Client: What does it take to hold a surface where acidic and basic side chains sit among aromatic rings, small serines and a glutamine? Charges call for partners, rings call for packing, and polar groups lose water when they are covered. The target here is a DUF2789 domain-containing protein from Oceanospirillaceae, and the binder is a nanobody. These are the starting sequences.

Target: MLYYDTEMQQLFKQLGLNDDPDSIDDFIEQNKIYTHELHIADAPCWSKSQSDFLRESIYYDSKWSDSIDELDIILRN

Starting nanobody: QVQLVQSGGGLVQAGGSLRLSCAASVRDFSLYVMGWYRQAPGKQRELVADIFVGGATDYADSGKGRFTISRDNAKNTVYLQMNRLKPEDTAVYYCHAYRGVPPEDEAWGQGTQVTVSS

Backbone model:
């Protein structure tokens, strides 16, 4: 089980996902990205609103962008 | 800029129902977490309900089972259906929007008085 900081937990909550560490671990395990060209926002686990939120949050360099970059790394590990 | 305009408050007898509405002046409404907060006299503003990106909802214990948050993304509107109202629900209710993307990441509605008489 990996440590998750407050910003990562807030990102999961914003997306409407359970934000406790075990739930985050489960999400990551179930939704690994094996295609290195796939943009994180295009992963099949997201609803349209979640995908659009992630894409816009990266595009505008939002408060979320660092946490999304971290999630991207974790999902591909 | 996000502007939130609230409607639907008022005076109601205990046991009654009200539906609050909040219309948002935004493009990408579906990307906002929308919520309702309330503040009774002499108390701090407290969460009542949130509806997140993707549609998941969360409720404070005080209204759980009696209140329902919903959104209509086609109308840029969020609702709070309040059933079985109690005098303790008397407060000013505020609509809230949050996205965390500059330049405007948070907004509040003007407030709507709800008064529940016994």
């Amino acid at each position: 089980m990996l440590y998750y900081d407050t910003e990562m937990q807030q990102l999961f909550k914003q997306l409407g996902l359970n934000d406790d560490p075990d739930s985050i671990d489960d999400f990551i395990e179930q939704n690994k990205i094996y295609t290195h060209e796939l943009h994180i926002a295009d992963a099949p686990c997201w609803s349209k609103s979640q995908s659009d939120f992630l894409r816009e949050s990266i595009y505008y360099d939002s408060k979320w962008s660092d946490s999304i970059d971290e999630l991207d790394i974790i999902l591909r590990n | 800029q996000v502007q939130l305009v609230q409607s639907g408050g008022g005076l109601v007898q205990a046991g009654g129902s009200l539906r609050l509405s909040c219309a948002a002046s935004v493009r990408d409404f579906s990307l906002y977490v929308m919520g309702w907060y309330r503040q009774a006299p002499g108390k701090q503003r407290e969460l009542v309900a949130d509806i997140f990106v993707g549609g998941a909802t969360d409720y404070a214990d005080s209204g759980k089972g009696r209140f329902t948050i919903s959104r209509d993304n086609a109308k840029n509107t969020v609702y709070l259906q309040m059933n079985r109202l109690k005098p303790e629900d008397t407060a000013v209710y505020y609509c809230h929007a949050y996205r965390g993307v500059p330049p405007e990441d948070e907004a509040w509605g003007q407030g709507t008085q709800v008064t529940v008489s016994s």

Consultant: Both chains are numbered sequentially as shown, not by an antibody scheme. The structures and the direction of every binding change are computed, and no measurement confirms them.

The site is mostly helical. Target Lys13, Gln14 and Leu15 lie on one stretch, Ser49 to Ser57 and Tyr60 on another, with Ser62 and Lys63 in a loop and Trp64 just beyond. All three binding loops of the nanobody take part: Leu31 and Val33 from CDR1, Phe52 to Asp58 from CDR2, and Tyr98 to Pro102 from CDR3.

Client: Start with Tyr98 in CDR3. What does an acid do there, as p.Tyr98Glu?

Consultant: Predicted affinity is far lower, so Tyr98 stays. In the starting model, this tyrosine packs on target Gln14 and Trp64, hydrogen-bonds to Lys63, and makes a backbone hydrogen bond to Gln14. With glutamate the model finds no dependable placement for the binder, so no new contacts can be read. The likely problem is that glutamate, though it could attract Lys63, has no ring to lay against Trp64.

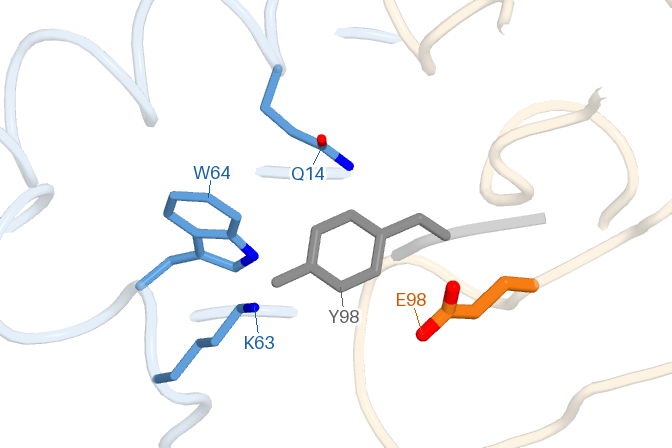
Close-up of p.Tyr98Glu, with the old side chain in gray, the new one in orange and target residues Gln14, Lys63 and Trp64 in blue. These views use one predicted model apiece and draw its polar contacts as dashes; the description keeps to bonds found in a majority of the models.

Client: Then remove the charge but keep the polarity: p.Tyr98Gln.

Consultant: This mutation is also far inferior by the score, and the starting sequence remains the best design so far. Again the predicted complex is too uncertain to show what glutamine touches. Glutamine can hydrogen-bond, but it is not aromatic. Since the neutral side chain also fails, negative charge alone probably doesn't explain the glutamate result.

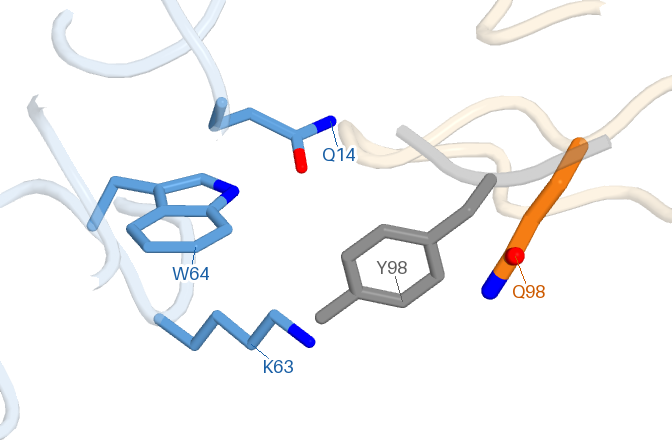
Close-up of p.Tyr98Gln near target residues Gln14, Lys63 and Trp64.

Client: Move to CDR2. Phe52 could become a smaller hydrophobic residue, p.Phe52Val.

Consultant: The design ranks much lower, and Phe52 is kept. The phenylalanine packs on target Lys13, Gln14 and Gly16. Valine is still hydrophobic, yet the model no longer settles on one way of docking. A fair inference is that valine is too small to cover the same patch.

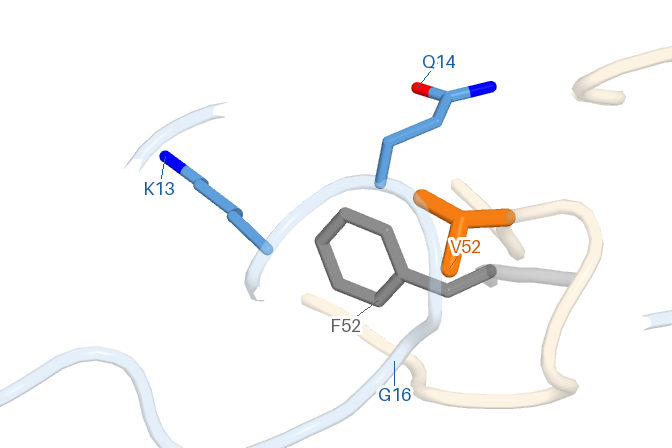
Close-up of p.Phe52Val near target residues Lys13, Gln14 and Gly16.

Client: In CDR1, Leu31 could take on an aromatic ring. How does p.Leu31Phe fare?

Consultant: Predicted binding is reduced, though not as drastically as in the designs above, and Leu31 stays. Leucine packs on target Asp52, Phe53 and Glu56. Target Phe53 might seem to invite a second ring, but the model gives no reliable pose with phenylalanine. Perhaps the bulkier ring fits poorly in the space leucine fills; without a trustworthy pose, that remains a guess.

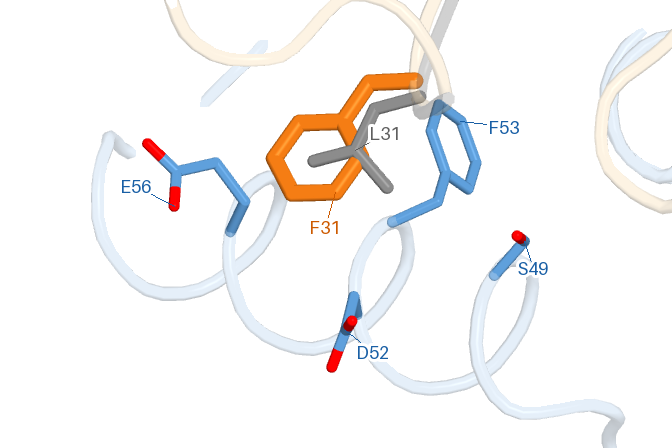
Close-up of p.Leu31Phe near target residues Ser49, Asp52, Phe53 and Glu56.

Client: Gly100 has no side chain to contribute. Does filling that position help, as p.Gly100Tyr?

Consultant: The change is predicted to destabilize the complex strongly, so the glycine remains. Gly100 lies close to target Ser62, Lys63 and Trp64 but makes only slight contact with them. The tyrosine version has no well-defined predicted interface. The probable cause is bulk: a large side chain is being added where the loop already runs close to the target.

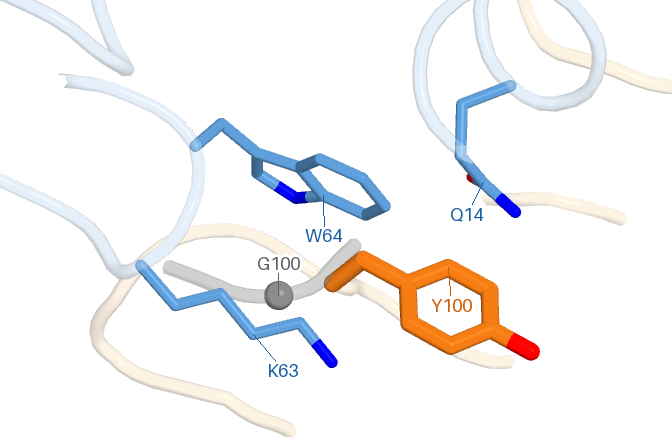
Close-up of p.Gly100Tyr near target residues Gln14, Lys63 and Trp64.

Client: Next along the loop is Val101. What about p.Val101Pro?

Consultant: It ranks far lower, and Val101 is retained. Valine packs on target Tyr60 and Ser62. Proline is also largely nonpolar, but the predicted complex loses its definition. Proline's ring restricts the backbone, so it may prevent CDR3 from taking the shape that this interface uses.

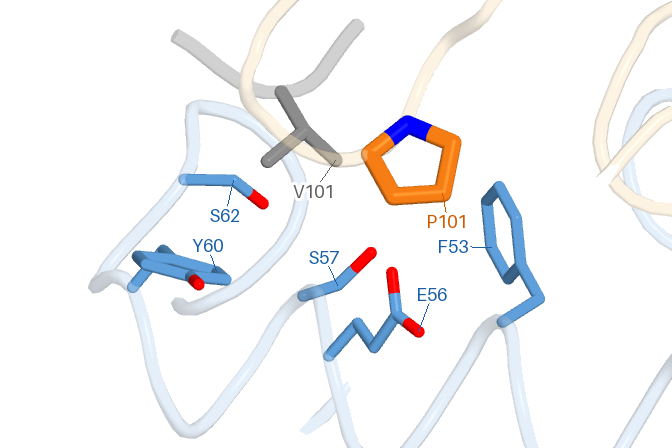
Close-up of p.Val101Pro near target residues Phe53, Glu56, Ser57, Tyr60 and Ser62.

Client: Back at position 52, the neighbouring target residue is a lysine. Could an acid pair with it, as p.Phe52Asp?

Consultant: Predicted affinity drops sharply, and Phe52 remains in place. The idea has a chemical basis, but binder Asp58 already forms a salt bridge with target Lys13. Aspartate also gives up the phenylalanine's packing on Lys13, Gln14 and Gly16, and no convincing pose replaces it. The small, charged side chain is likely a poor substitute for a broad hydrophobic one.

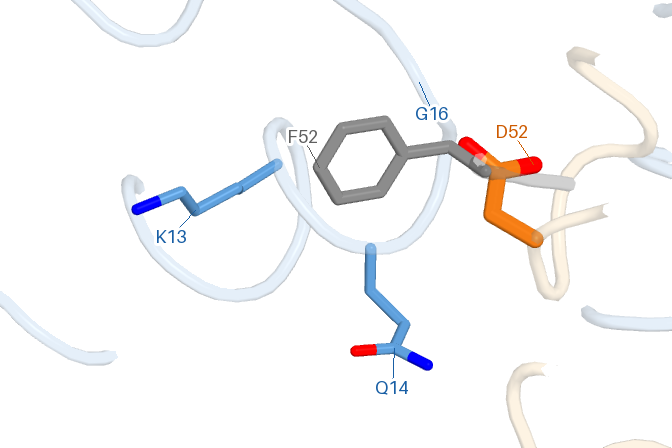
Close-up of p.Phe52Asp near target residues Lys13, Gln14 and Gly16.

Client: Arg99 has a charged partner of its own on the target. What happens with p.Arg99Asn?

Consultant: This design is superior by the score and becomes the best design so far, so Asn99 is carried forward. Arginine forms a salt bridge with target Glu56 and a backbone hydrogen bond to Trp64. Asparagine loses the salt bridge but keeps the backbone bond, while binder Val101 gains packing on target Ser57. Apparently the salt bridge is not worth what arginine costs here, although the contacts don't show what that cost is.

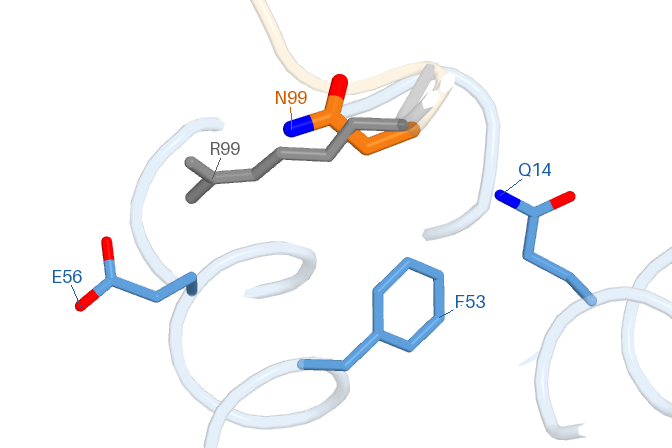
Close-up of p.Arg99Asn near target residues Gln14, Phe53 and Glu56.

Client: With Asn99 in place, return to its neighbour and strip the side chain away: p.Tyr98Gly.

Consultant: Predicted binding is greatly reduced, and Tyr98 stays. This time there is a pose to read. Glycine only grazes target Gln14, and the contacts with Lys63 and Trp64 are gone. Binder Gly54 gains a backbone-to-backbone hydrogen bond with target Leu15, but that does not make up the difference. The simplest reading is that the tyrosine side chain itself does much of the work.

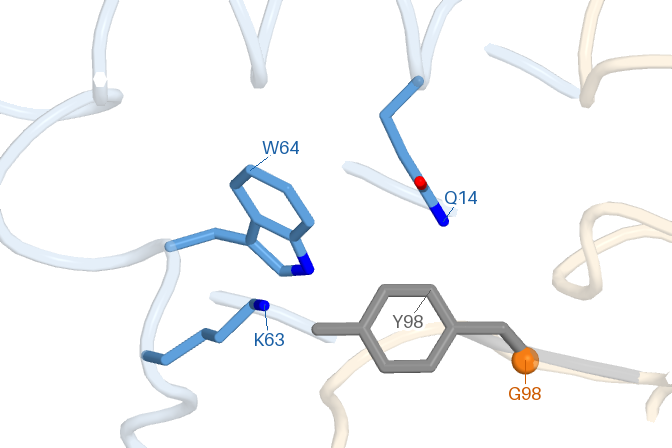
Close-up of p.Tyr98Gly near target residues Gln14, Lys63 and Trp64.

Client: If Asn99 bonds through its backbone, is its side chain needed at all? Consider p.Asn99Gly.

Consultant: The design ranks lower, so Asn99 is kept. Glycine preserves the backbone hydrogen bond to target Trp64 and even adds one to Gln14. Elsewhere, though, Tyr98 loses its packing on Gln14 and Val101 loses its packing on Ser62. Glycine is more flexible than asparagine, which may leave the loop less able to hold its neighbours in place.

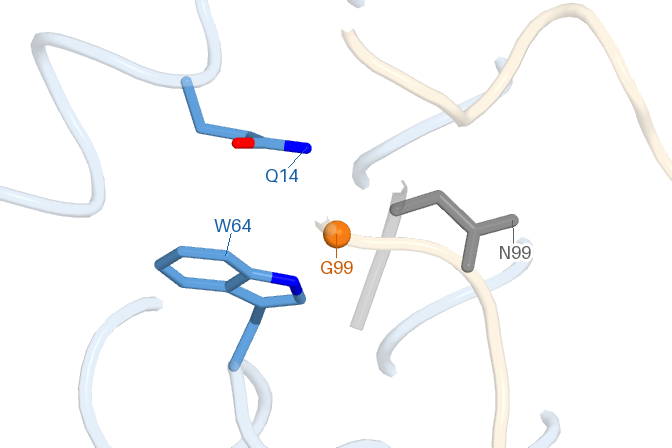
Close-up of p.Asn99Gly near target residues Gln14 and Trp64.

Client: Position 52 could also take a long, flexible hydrophobic chain, p.Phe52Met.

Consultant: It is far inferior by the score, and Phe52 stays. Methionine comes closer to phenylalanine in size than valine does, yet the model again fails to place the binder with confidence. Size and greasiness together seem insufficient; the flat aromatic ring probably matters for covering Lys13, Gln14 and Gly16.

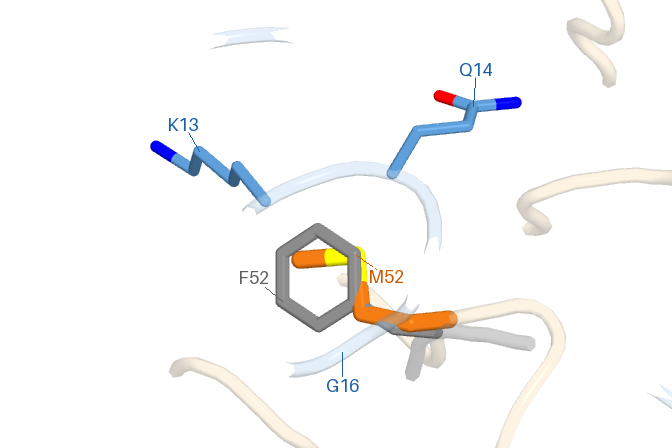
Close-up of p.Phe52Met near target residues Lys13, Gln14 and Gly16.

Client: Asp58 pairs with target Lys13. Does a longer acid do as well, as p.Asp58Glu?

Consultant: Predicted affinity is essentially unchanged, so the mutation is not adopted and Asp58 remains. Glutamate keeps the salt bridge with Lys13, and binder Val53 gains a backbone-to-backbone hydrogen bond with target Gln14. Both side chains carry the same negative charge, which plausibly explains why the extra length matters so little.

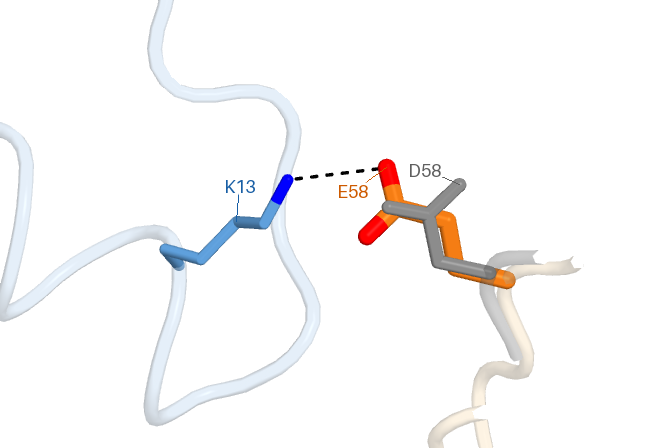
Close-up of p.Asp58Glu near target residue Lys13.

Client: Position 52 has not yet seen a larger ring. What does p.Phe52Trp do?

Consultant: It is predicted to weaken the complex, though less severely than valine, aspartate or methionine, and Phe52 stays. Tryptophan still packs on target Lys13 and Gln14 but loses Gly16. The effects spread: binder Leu31 gives up Asp52 and Glu56 for contacts with Ser49 and Gln14, Val33 loses Gln14, and Val53 gains it. The larger ring probably forces the binder to shift.

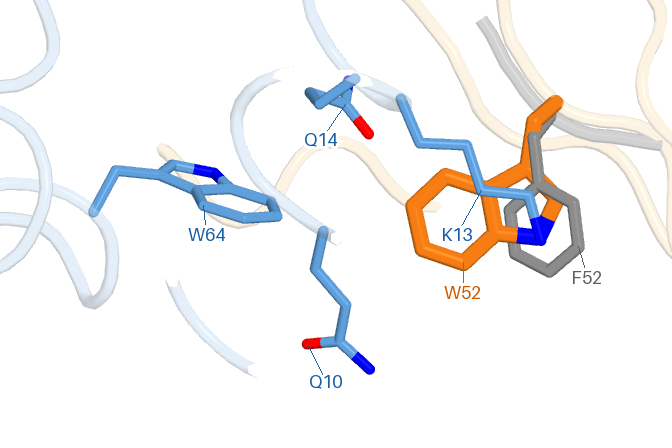
Close-up of p.Phe52Trp, with the old binder laid onto the new pose, near target residues Gln10, Lys13, Gln14 and Trp64.

Client: Tyr98 could be replaced by something small that still has a hydroxyl group, p.Tyr98Thr.

Consultant: That ranks much lower, and Tyr98 is retained. Tyrosine and threonine both carry a hydroxyl, but threonine lacks the ring that packs on target Gln14 and Trp64. No clear pose emerges for it. A hydroxyl without the aromatic body is evidently a poor stand-in, at least in the predictions.

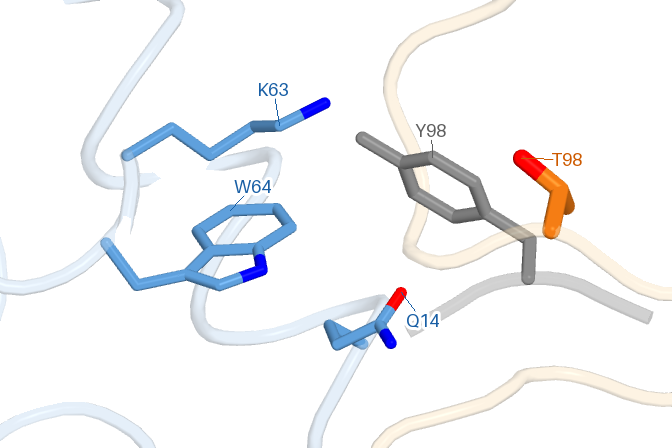
Close-up of p.Tyr98Thr near target residues Gln14, Lys63 and Trp64.

Client: Histidine offers both a ring and polar atoms. How does p.Tyr98His compare?

Consultant: Predicted binding is reduced, but less than with the other replacements at this position, and Tyr98 stays. Histidine is left with a hydrogen bond to target Gln14; the packing on Gln14 and Trp64 and the bond to Lys63 disappear. Its ring is smaller than tyrosine's, which may be why it cannot span the same neighbours.

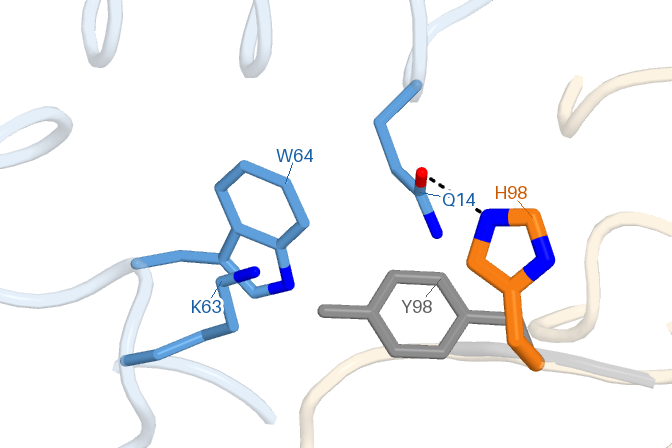
Close-up of p.Tyr98His near target residues Gln14, Lys63 and Trp64.

Client: At the far end of the CDR3 contacts, Pro102 packs on target Ser62. What if it becomes serine, p.Pro102Ser?

Consultant: The design ranks higher and is the new best, so Ser102 joins Asn99. Serine itself has no lasting contact with the target. The gains are backbone hydrogen bonds elsewhere: Val53 and Asn99 to target Gln14, and Gly100 to Trp64. Tyr98 loses its own backbone bond to Gln14. Replacing rigid proline may let CDR3 settle into a better shape.

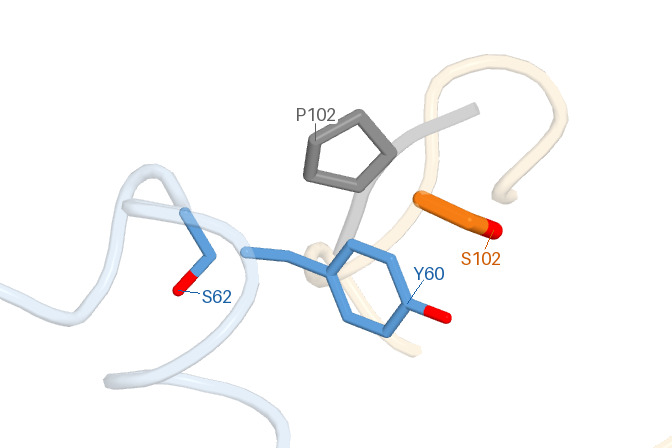
Close-up of p.Pro102Ser near target residues Tyr60 and Ser62.

Client: On that background, Phe52 could gain just a hydroxyl, p.Phe52Tyr.

Consultant: It makes no real difference to the ranking, so Phe52 is kept. Tyrosine packs on the same three target residues, Lys13, Gln14 and Gly16, and binder Tyr98 regains its backbone hydrogen bond to Gln14. The ring is conserved and the added hydroxyl makes no recorded bond of its own, which fits a neutral result.

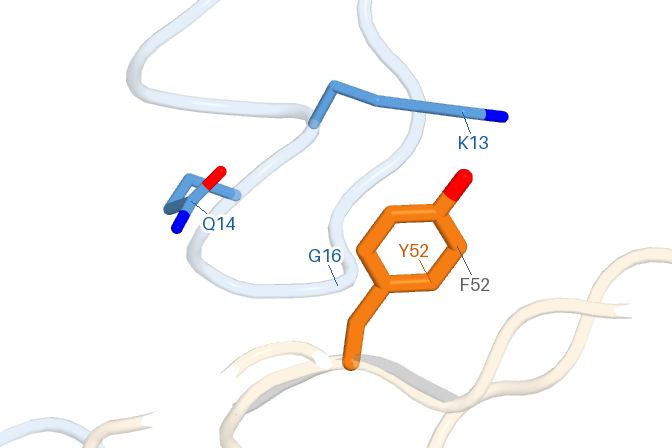
Close-up of p.Phe52Tyr near target residues Lys13, Gln14 and Gly16.

Client: Val101 now packs on target Phe53, Glu56, Ser57 and Tyr60. Does a slightly larger side chain suit it, as p.Val101Ile?

Consultant: The mutation is predicted to stabilize the complex, and Ile101 is carried forward in the new best design. Isoleucine keeps all four contacts and adds Ser62. Tyr98 regains its backbone bond to Gln14 and its packing on Trp64, while Asn99 loses its bond to Gln14. The extra carbon likely fills the hydrophobic pocket around Phe53 and Tyr60 more fully.

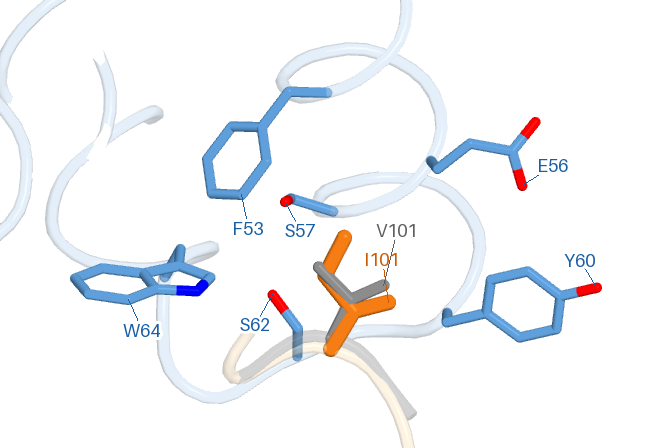
Close-up of p.Val101Ile near target residues Phe53, Glu56, Ser57, Tyr60, Ser62 and Trp64.

Client: And Leu31 in CDR1, changed to a compact, rigid residue: p.Leu31Pro?

Consultant: Predicted affinity is far lower, and Leu31 stays. Proline keeps packing on target Phe53 but loses Asp52 and Glu56, and Tyr98 loses Trp64. Binder Asn73 gains a hydrogen bond to target Ser49, but binder Asp28 now sits near target Asp52, where like charges repel. Proline probably reaches too little of the surface that leucine covers.

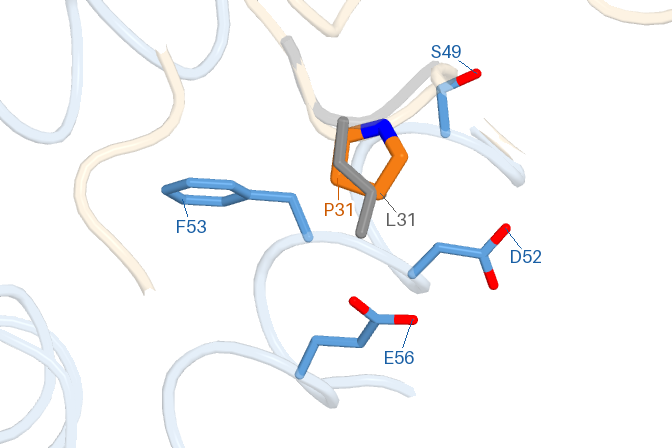
Close-up of p.Leu31Pro near target residues Ser49, Asp52, Phe53 and Glu56.

Client: Which design stands at the top, then?

Consultant: The one carrying p.Arg99Asn/p.Pro102Ser/p.Val101Ile. It ranks far higher than the starting nanobody, and its predicted interface is well defined. Whether it binds in reality is unknown.

Final nanobody: QVQLVQSGGGLVQAGGSLRLSCAASVRDFSLYVMGWYRQAPGKQRELVADIFVGGATDYADSGKGRFTISRDNAKNTVYLQMNRLKPEDTAVYYCHAYNGISPEDEAWGQGTQVTVSS

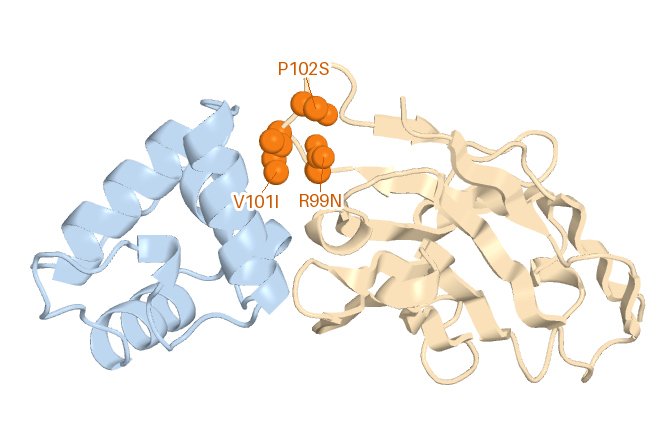
The whole final complex, with the target in pale blue, the binder in pale orange and the side chains that differ from the start as orange spheres.

Client: What does this target want from a binder?

Consultant: The predictions favor two aromatic anchors. Position 98 wants tyrosine, which packs on target Gln14 and Trp64 and bonds to Lys63; every replacement tried there ranks lower, histidine least badly. Position 52 wants a ring the size of phenylalanine or tyrosine over Lys13, Gln14 and Gly16. Tryptophan is predicted to be too much, and valine, methionine and aspartate fall well short.

Around these anchors, position 31 favors leucine against Asp52, Phe53 and Glu56, over both phenylalanine and proline. Position 101 favors a branched hydrophobic side chain, isoleucine ahead of valine, near Phe53 and Tyr60. Position 58 needs an acid for Lys13, and aspartate and glutamate serve about equally; no uncharged residue is tested there.

The rest of CDR3 depends more on loop shape and backbone bonds. Asparagine is preferred to arginine and glycine at 99, and serine to proline at 102, though the reasons are less certain. Avoid tyrosine at 100 and proline at 101. Above all, don't assume that an extra charge pair or a bigger side chain helps: here the predictions reward fit first.